# Side-chain swaps in a nanobody against NrdH-redoxin

The binding site on this gammaproteobacterial NrdH-redoxin was largely polar. Acidic residues such as D35, E72 and E73 lay among amides, lysines and a histidine, with A33, Y64 and Y66 supplying some nonpolar surface. A binder covering such a site must replace the hydrogen bonds that these groups would otherwise make with water. All structures and outcomes described here were computed, with no binding measurements behind them.

Target sequence: MKKLILVSLVILLYQKWGVIDSYFNPLPDYSQAHDGQVILYSTEWCGYCKKTRALLNENNIAFYEYDIEKSEEGNAQHKKLGGRGVPVLLINGEVIKGYNPTRILALANKL

Starting nanobody: EVQLVESGGGVVQPGGSLRLSCVASRISVSRKSMAWYRQTPGNQRDWLATINPRGRTAYADSVKGRFTVSRDNAKNTVYLQMNSLRPEDTALYYCRDVKDGYWGQGTLVTVSS

Predicted starting complex, target first:
């Protein structure tokens, strides 16, 4: 009984480590810069960035776009948000890495 | 029609200071998030600072501690105080009504010895 409870607690803590880490090490909040709008970090040449712009435009979602090759600030924010590629979005304090239309729309519709 | 008119740009030596002004018409700066941007050739207009209706401010890391955004609601004007200016601060500076997307015409700042 005690050993099973201990193993279960360890498994739960391990499974929840991402949530625990986020609580103690919150990501930067750049949303104030753009009045809470969706922020897109992109490049001109990126195919999934083109799909992301299309998704946002088709759904009438206002967004601010940083081209990380043409914006020193956008490049810096992209790195601090843990971006390794494009697209990256910041929506309502949540970071989305890569093209994820279901999650993008879910977060954007919460205003 | 909404207009934003930037002024106060000029030539200044490294380490110098300038204060930019953005006079608004047909909108109230007290009710809007207002922001400053700058642009160099070949690059996008790059965000610098925002002041929201409640007076809260946010700054790009490259200017934090050197630039201060403020406003005077009675004059319907937003300011950018720029201290400890560097050659890389040379740019065309723009004021923006963030939500409605209105831009000013820009004011040129040149930091050169």
């Amino acid at each position: 009984m005690k050993k099973l409870i201990l193993v279960s607690l360890v498994i739960l803590l391990y499974q929840k480590w991402g949530v625990i880490d986020s609580y103690f090490n919150p990501l930067p909040d750049y949303s104030q810069a753009h009045d809470g709008q969706v922020i897109l970090y992109s490049t001109e040449w990126c195919g999934y960035c083109k799909k992301t712009r299309a998704l946002l435009n088709e759904n009438n979602i206002a967004f601010y776009e940083y081209d990380i090759e043409k914006s020193e600030e956008g490049n810096a924010q992209h790195k601090k948000l843990g971006g390794r590629g494009v697209p990256v979005l910041l929506i309502n304090g949540e970071v989305i890495k890569g093209y994820n239309p279901t999650r993008i729309l879910a977060l954007a519709n919460k205003l | 029609e909404v207009q934003l008119v930037e002024s106060g740009g000029g030539v200044v030596q490294p380490g110098g200071s300038l204060r930019l002004s953005c006079v608004a018409s047909r909108i109230s700066v007290s009710r809007k998030s207002m922001a400053w941007y700058r642009q160099t050739p070949g690059n996008q207009r790059d965000w610098l600072a925002t002041i929201n209706p409640r007076g809260r401010t946010a700054y790009a890391d490259s200017v934090k501690g050197r630039f201060t955004v403020s406003r005077d609601n009675a004059k319907n004007t937003v300011y950018l105080q720029m201290n400890s200016l560097r050659p890389e601060d040379t740019a065309l500076y723009y004021c923006r009504d963030v939500k409605d997307g209105y831009w000013g015409q820009g004011t040129l700042v040149t930091v050169s010895s």

Residues were numbered sequentially along each chain, without an antibody numbering scheme. The starting nanobody bound largely through its framework in the model: N43 to W47 lay along target residues from Y64 to E73, and D61 formed a salt bridge with target K80. Binder S33, Y37, W47, T50 and V98 met the target segment from A33 to D35. Each trial altered the binder and was compared with the parent sequence, meaning the best design up to that point.

## Trial 1: R96Y

The CDR3 swap R96Y ranked far lower than the parent sequence. The arginine had only grazed target Y64, and the tyrosine variant could not be placed reliably on the target. So slight a contact did not explain the loss, although a rigid ring may have fitted poorly in place of a flexible, charged chain.

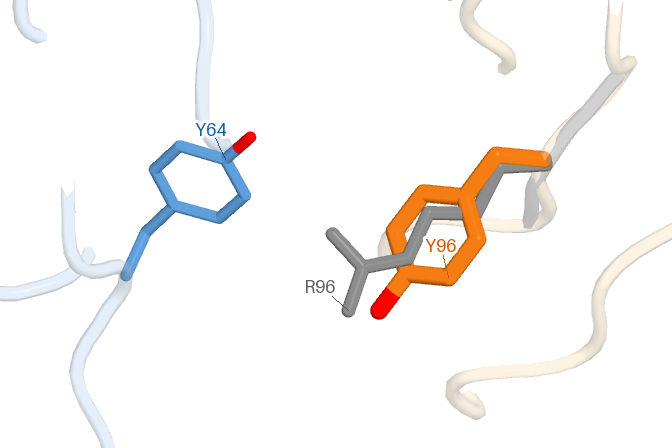
R96Y laid onto the earlier pose near target Y64, with the old side chain in gray, the new one in orange and target residues in blue. These views use one predicted model apiece and draw its polar contacts as dashes; some don't hold up in repeat predictions, and the text doesn't count them.

## Trial 2: A58L

Predicted affinity rose with A58L in CDR2. Alanine had scarcely reached target Q32, whereas leucine rested against both Q32 and A33. The longer hydrocarbon chain probably filled space beside them without burying a new polar group. L58 was carried forward.

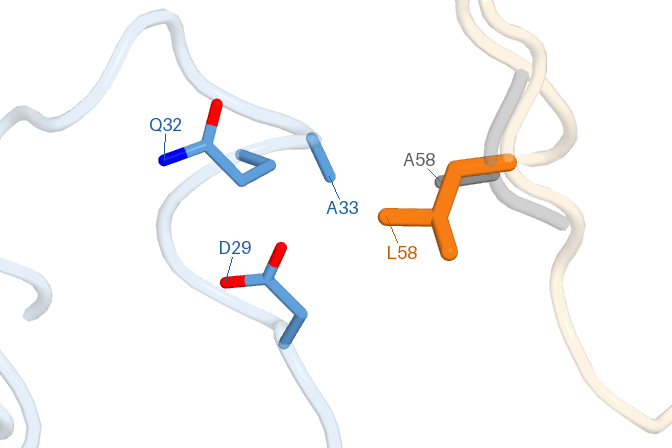
A58L with target D29, Q32 and A33.

## Trial 3: K99R

With K99R in CDR3, the design ranked much worse. Lysine had lain against target D35, but the arginine variant yielded no dependable binding mode. The swap preserved the positive charge beside an acidic residue, and the contacts offered no explanation.

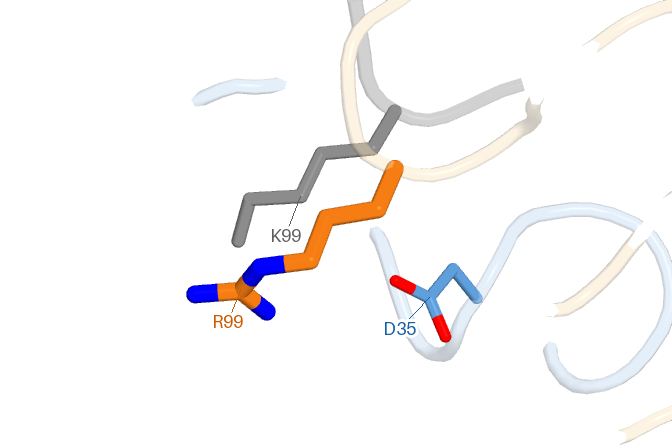
K99R with target D35.

## Trial 4: T50S

The CDR2 swap T50S ranked far lower. Threonine had pressed against target A33 and hydrogen-bonded to its backbone; with serine, the placement of the binder became uncertain. Serine retains the hydroxyl, which suggested that threonine's methyl group mattered, either by filling space or by orienting that hydroxyl.

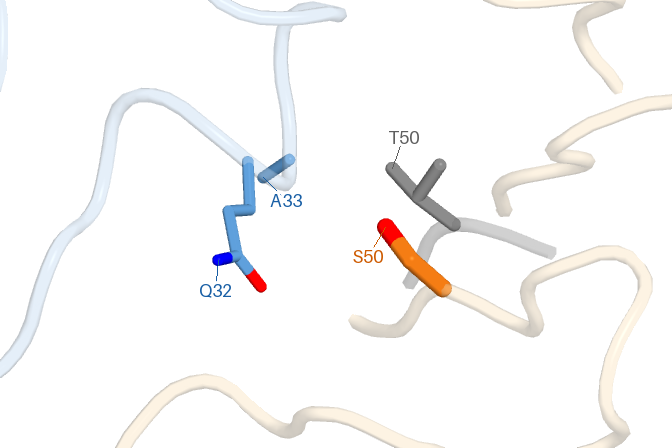
T50S with target Q32 and A33.

## Trial 5: T50I

The T50I variant was predicted to bind more weakly. Isoleucine still touched target A33 but had no hydroxyl to bond with its backbone. Binder W47 picked up a hydrogen bond to that backbone, while binder Q44 lost its packing against target K70. Together with the serine result, this suggested that position 50 needed both a branched shape and a hydroxyl.

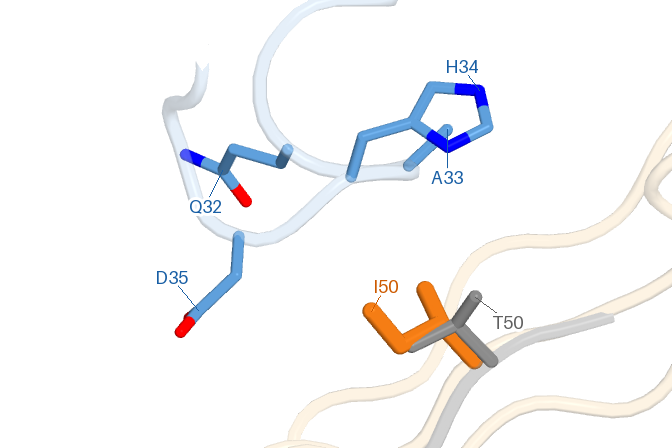
T50I with target Q32, A33, H34 and D35.

## Trial 6: S33R

S33R in CDR1 left the ranking essentially unchanged. In the L58 parent sequence, serine made only marginal contact with target D35. Arginine lay against D35, formed a salt bridge with it and hydrogen-bonded to the target Q32 backbone. However, binder Y37 lost its hydrogen bond to target H34, and binder D46 came close to the like-charged target E72. These changes may have cancelled out, and the swap was not kept.

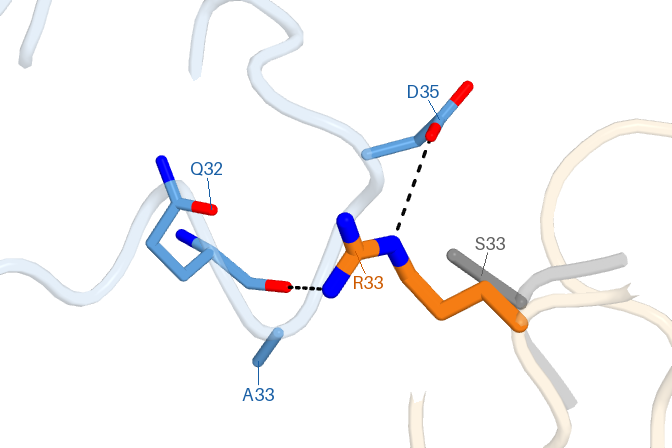
S33R with target Q32, A33 and D35.

## Trial 7: R96T

Predicted affinity fell sharply with R96T. In this parent sequence the CDR3 arginine leaned on target Y64, and the threonine variant had no well-defined position on the target. Since both a small replacement and an aromatic one had fared badly, arginine's reach or charge may have supported the interface.

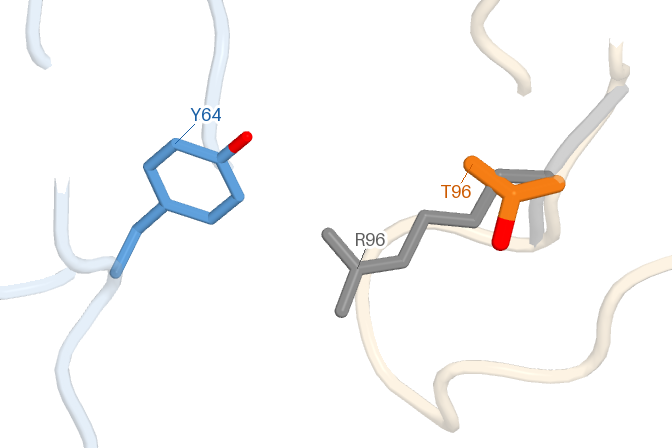
R96T laid onto the earlier pose near target Y64.

## Trial 8: S33H

The S33H design ranked far worse than the parent sequence. Where serine had hardly met target D35, histidine packed against it and formed a hydrogen bond. These apparently favorable contacts did not account for the result.

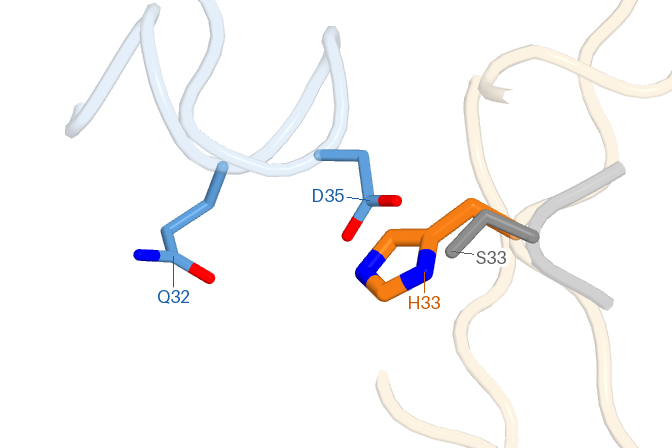
S33H with target Q32 and D35.

## Trial 9: S33T

S33T was predicted to bind more tightly. Threonine turned serine's marginal contact with target D35 into a hydrogen bond and close packing, although binder L58 slipped off target A33. Histidine had made the same kinds of contact, so the advantage probably came from threonine's compact, branched shape. T33 joined L58 in the parent sequence.

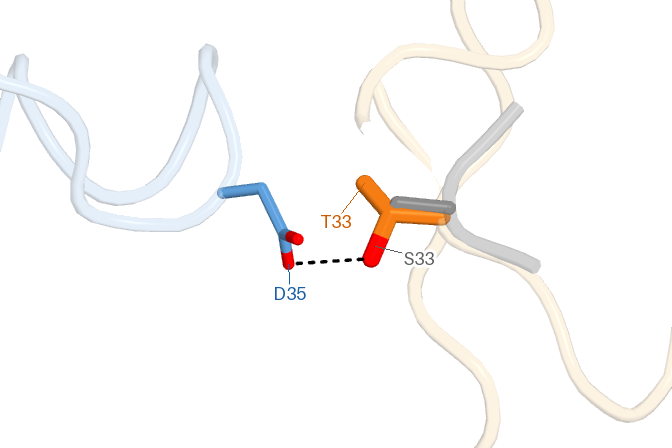
S33T with target D35.

## Trial 10: T33N

The ranking dropped with T33N. Asparagine kept the hydrogen bond to target D35 but no longer nestled against it. Elsewhere, binder L58 and K99 gained contact with target A33 and D35, respectively, while binder Y37 lost its packing against target H34 and binder R45 lost its backbone hydrogen bond to target Y64. A hydrogen bond alone was apparently not enough at this position.

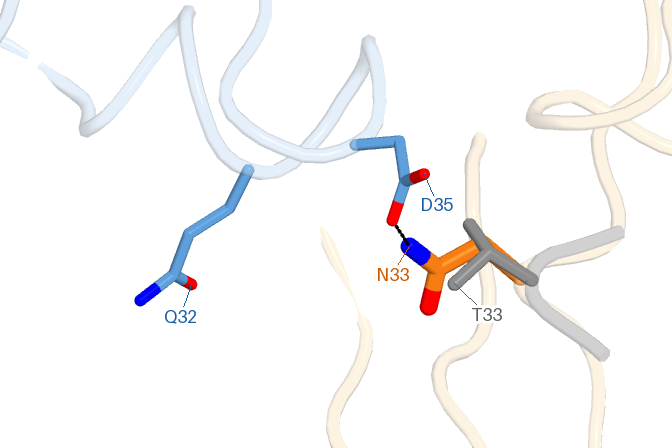
T33N with target Q32 and D35.

## Trial 11: T50S and R56L

Combining the CDR2 swaps T50S and R56L produced a steep fall in predicted affinity. Serine retained threonine's hydrogen bond and packing at target A33, and leucine, like the arginine before it, only brushed target Q32. Binder L58 regained contact with A33. These contacts did not explain the fall. It agreed with the earlier T50S result, but R56L was never tested alone.

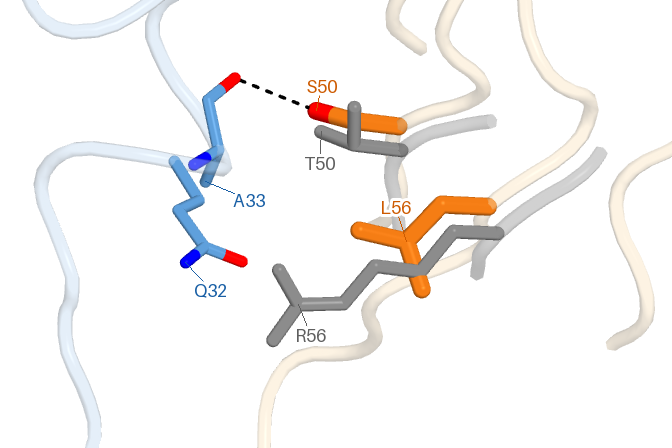
T50S and R56L with target Q32 and A33.

## Trial 12: V98Y

V98Y in CDR3 ranked much lower. Valine had simply rested against target H34. Tyrosine covered H34 and D35 and hydrogen-bonded to H34 and target Q37. The added contacts gave no reason for the decline, though the large ring may have been hard to accommodate there.

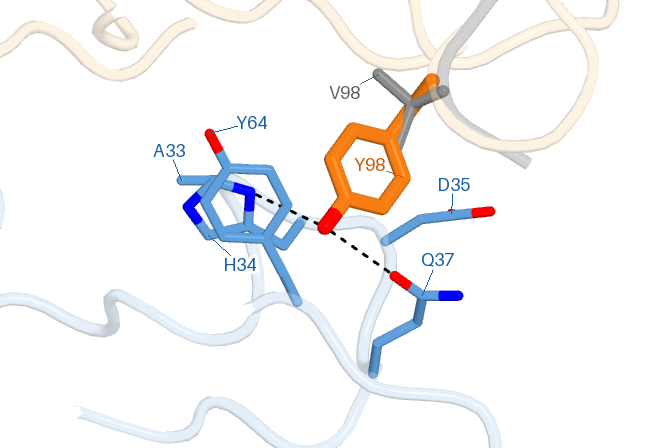
V98Y with target A33, H34, D35, Q37 and Y64.

## Trial 13: L58R

The L58R variant ranked worse. Arginine preserved leucine's packing against target Q32 and added a hydrogen bond to it. However, binder Y37 drew away from target H34, and the backbone of binder R45 lost its bond to target Y64. The longer, charged chain may have gained its local bond at the expense of the wider fit.

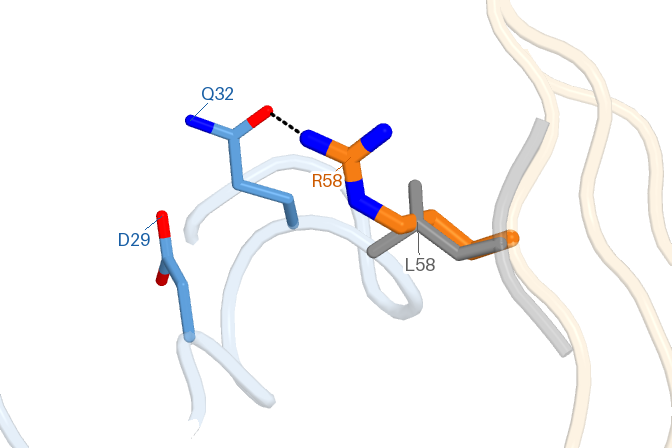
L58R with target D29 and Q32.

## Trial 14: T50F and R96Y

With T50F in CDR2 and R96Y in CDR3, the design was predicted to bind far more weakly. Phenylalanine lay against target Q32 and A33 but lacked threonine's bond to the A33 backbone. Position 96 exchanged a faint contact with target Y64 for an equally faint one with A33.

The surrounding contacts also shifted. Binder T33 lost its hold on target D35, and binder Y37 left Y64 and bonded to the A33 backbone. Binder N52 hydrogen-bonded to Q32, and binder L58 reached target P28. Either swap could have contributed, since R96Y alone and the other replacements of T50 had all ranked lower.

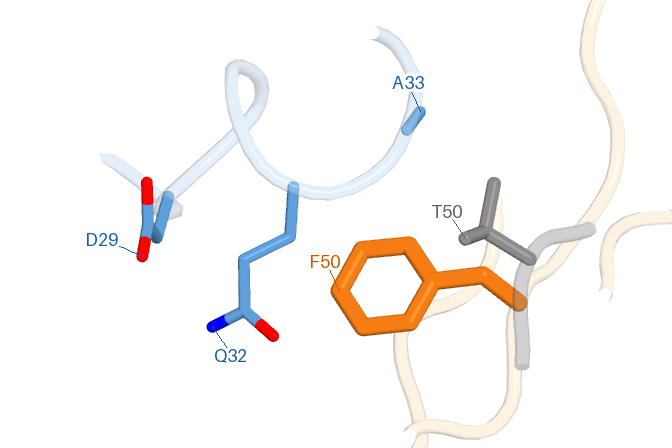
T50F with target D29, Q32 and A33.

## Trial 15: V98A and K99R

The paired CDR3 swaps V98A and K99R ranked higher than the parent sequence. Alanine maintained valine's contact with target H34. Lysine had only skimmed target D35 in this parent, whereas arginine formed a salt bridge with D35, hydrogen-bonded to its backbone and lay against both D35 and target Q37. Binder Y37 lost its hydrogen bond and packing with H34.

Arginine's broad guanidinium group is well suited to engaging a carboxylate and a backbone carbonyl together. Yet K99R alone had ranked much worse in a parent carrying S33 and V98. The smaller A98 may have made room for it, but V98A was not tested alone, so neither swap could be credited separately. Both were carried forward.

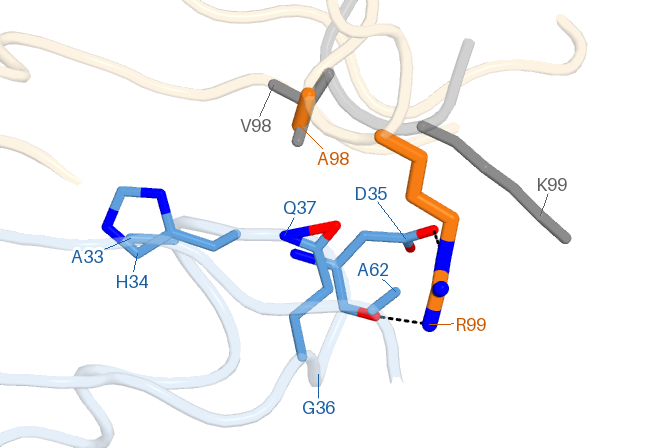
V98A and K99R with target A33, H34, D35, G36, Q37 and A62.

## Trial 16: R99Y

Predicted affinity fell steeply with R99Y. The arginine's interactions with target D35 and Q37 disappeared, and the binder adopted a different pose. There, the tyrosine touched target I68, hydrogen-bonded to the backbone of target R84 and G85, and bonded through its own backbone to target N75 and K79. Removing the charge that paired with D35 may have destabilized the original placement.

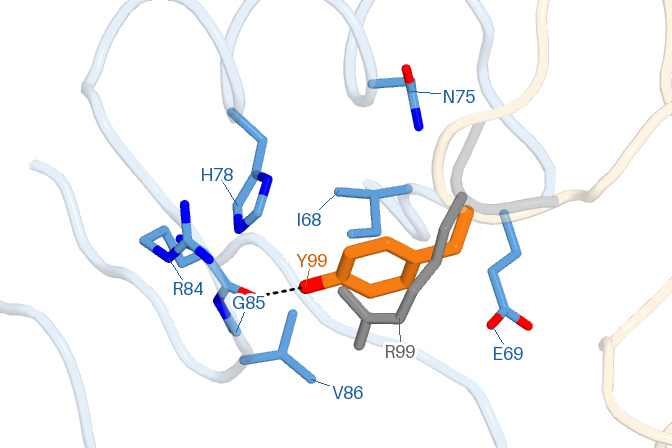
R99Y, with the old binder laid onto the new pose, near target I68, N75, R84 and G85.

## Trial 17: R56S

The CDR2 swap R56S ranked about level with the parent sequence. Arginine had made only glancing contact with target Q32, and serine made no consistent contact with the target. Position 56 therefore appeared peripheral, and the swap was not retained.

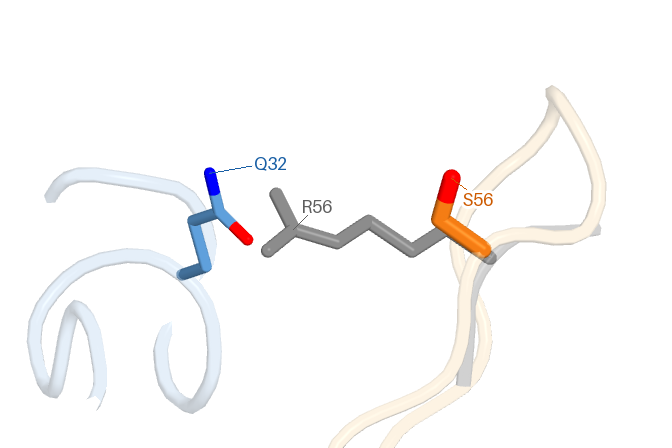
R56S with target Q32.

## The final design

The best design came from trial 15 and carried S33T, A58L, V98A and K99R. It ranked far higher than the starting nanobody, and its interface was predicted with confidence.

Final sequence: EVQLVESGGGVVQPGGSLRLSCVASRISVSRKTMAWYRQTPGNQRDWLATINPRGRTLYADSVKGRFTVSRDNAKNTVYLQMNSLRPEDTALYYCRDARDGYWGQGTLVTVSS

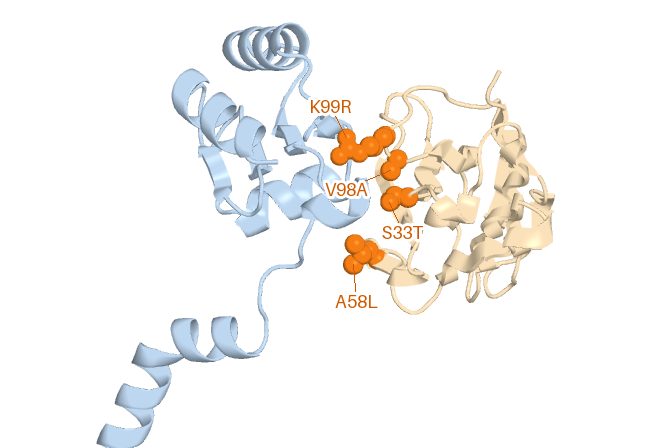
The final complex, with the target in pale blue, the binder in pale orange and the side chains that differ from the start as orange spheres.

## What the predictions favored at this site

The framework supplied a broad base that no trial altered directly. Binder Q44, R45 and D46 hydrogen-bonded along the target from Y64 to E73, largely to backbone atoms. Binder W47 covered target A33, H34, Y66 and E73, binder Y37 rested on target Y64, and binder D61 paired with target K80.

The tested gains all lay around the target segment from Q32 to Q37. The predictions favored threonine, with its hydroxyl and compact branch, at binder position 33 against target D35 and at position 50 against target A33. They favored nonpolar leucine at 58 beside target Q32 and A33, and a small alanine at 98 together with arginine at 99 to engage D35. Arginine was also preferred at 96, despite its modest contact with target Y64.

The predictions argued against aromatic rings at binder positions 33, 96, 98 and 99, against removing either the hydroxyl or the methyl of T50, and against arginine at 58. Extra hydrogen bonds did not by themselves improve the ranking. The favored side chains were those that appeared to fit closely while preserving the overall pose.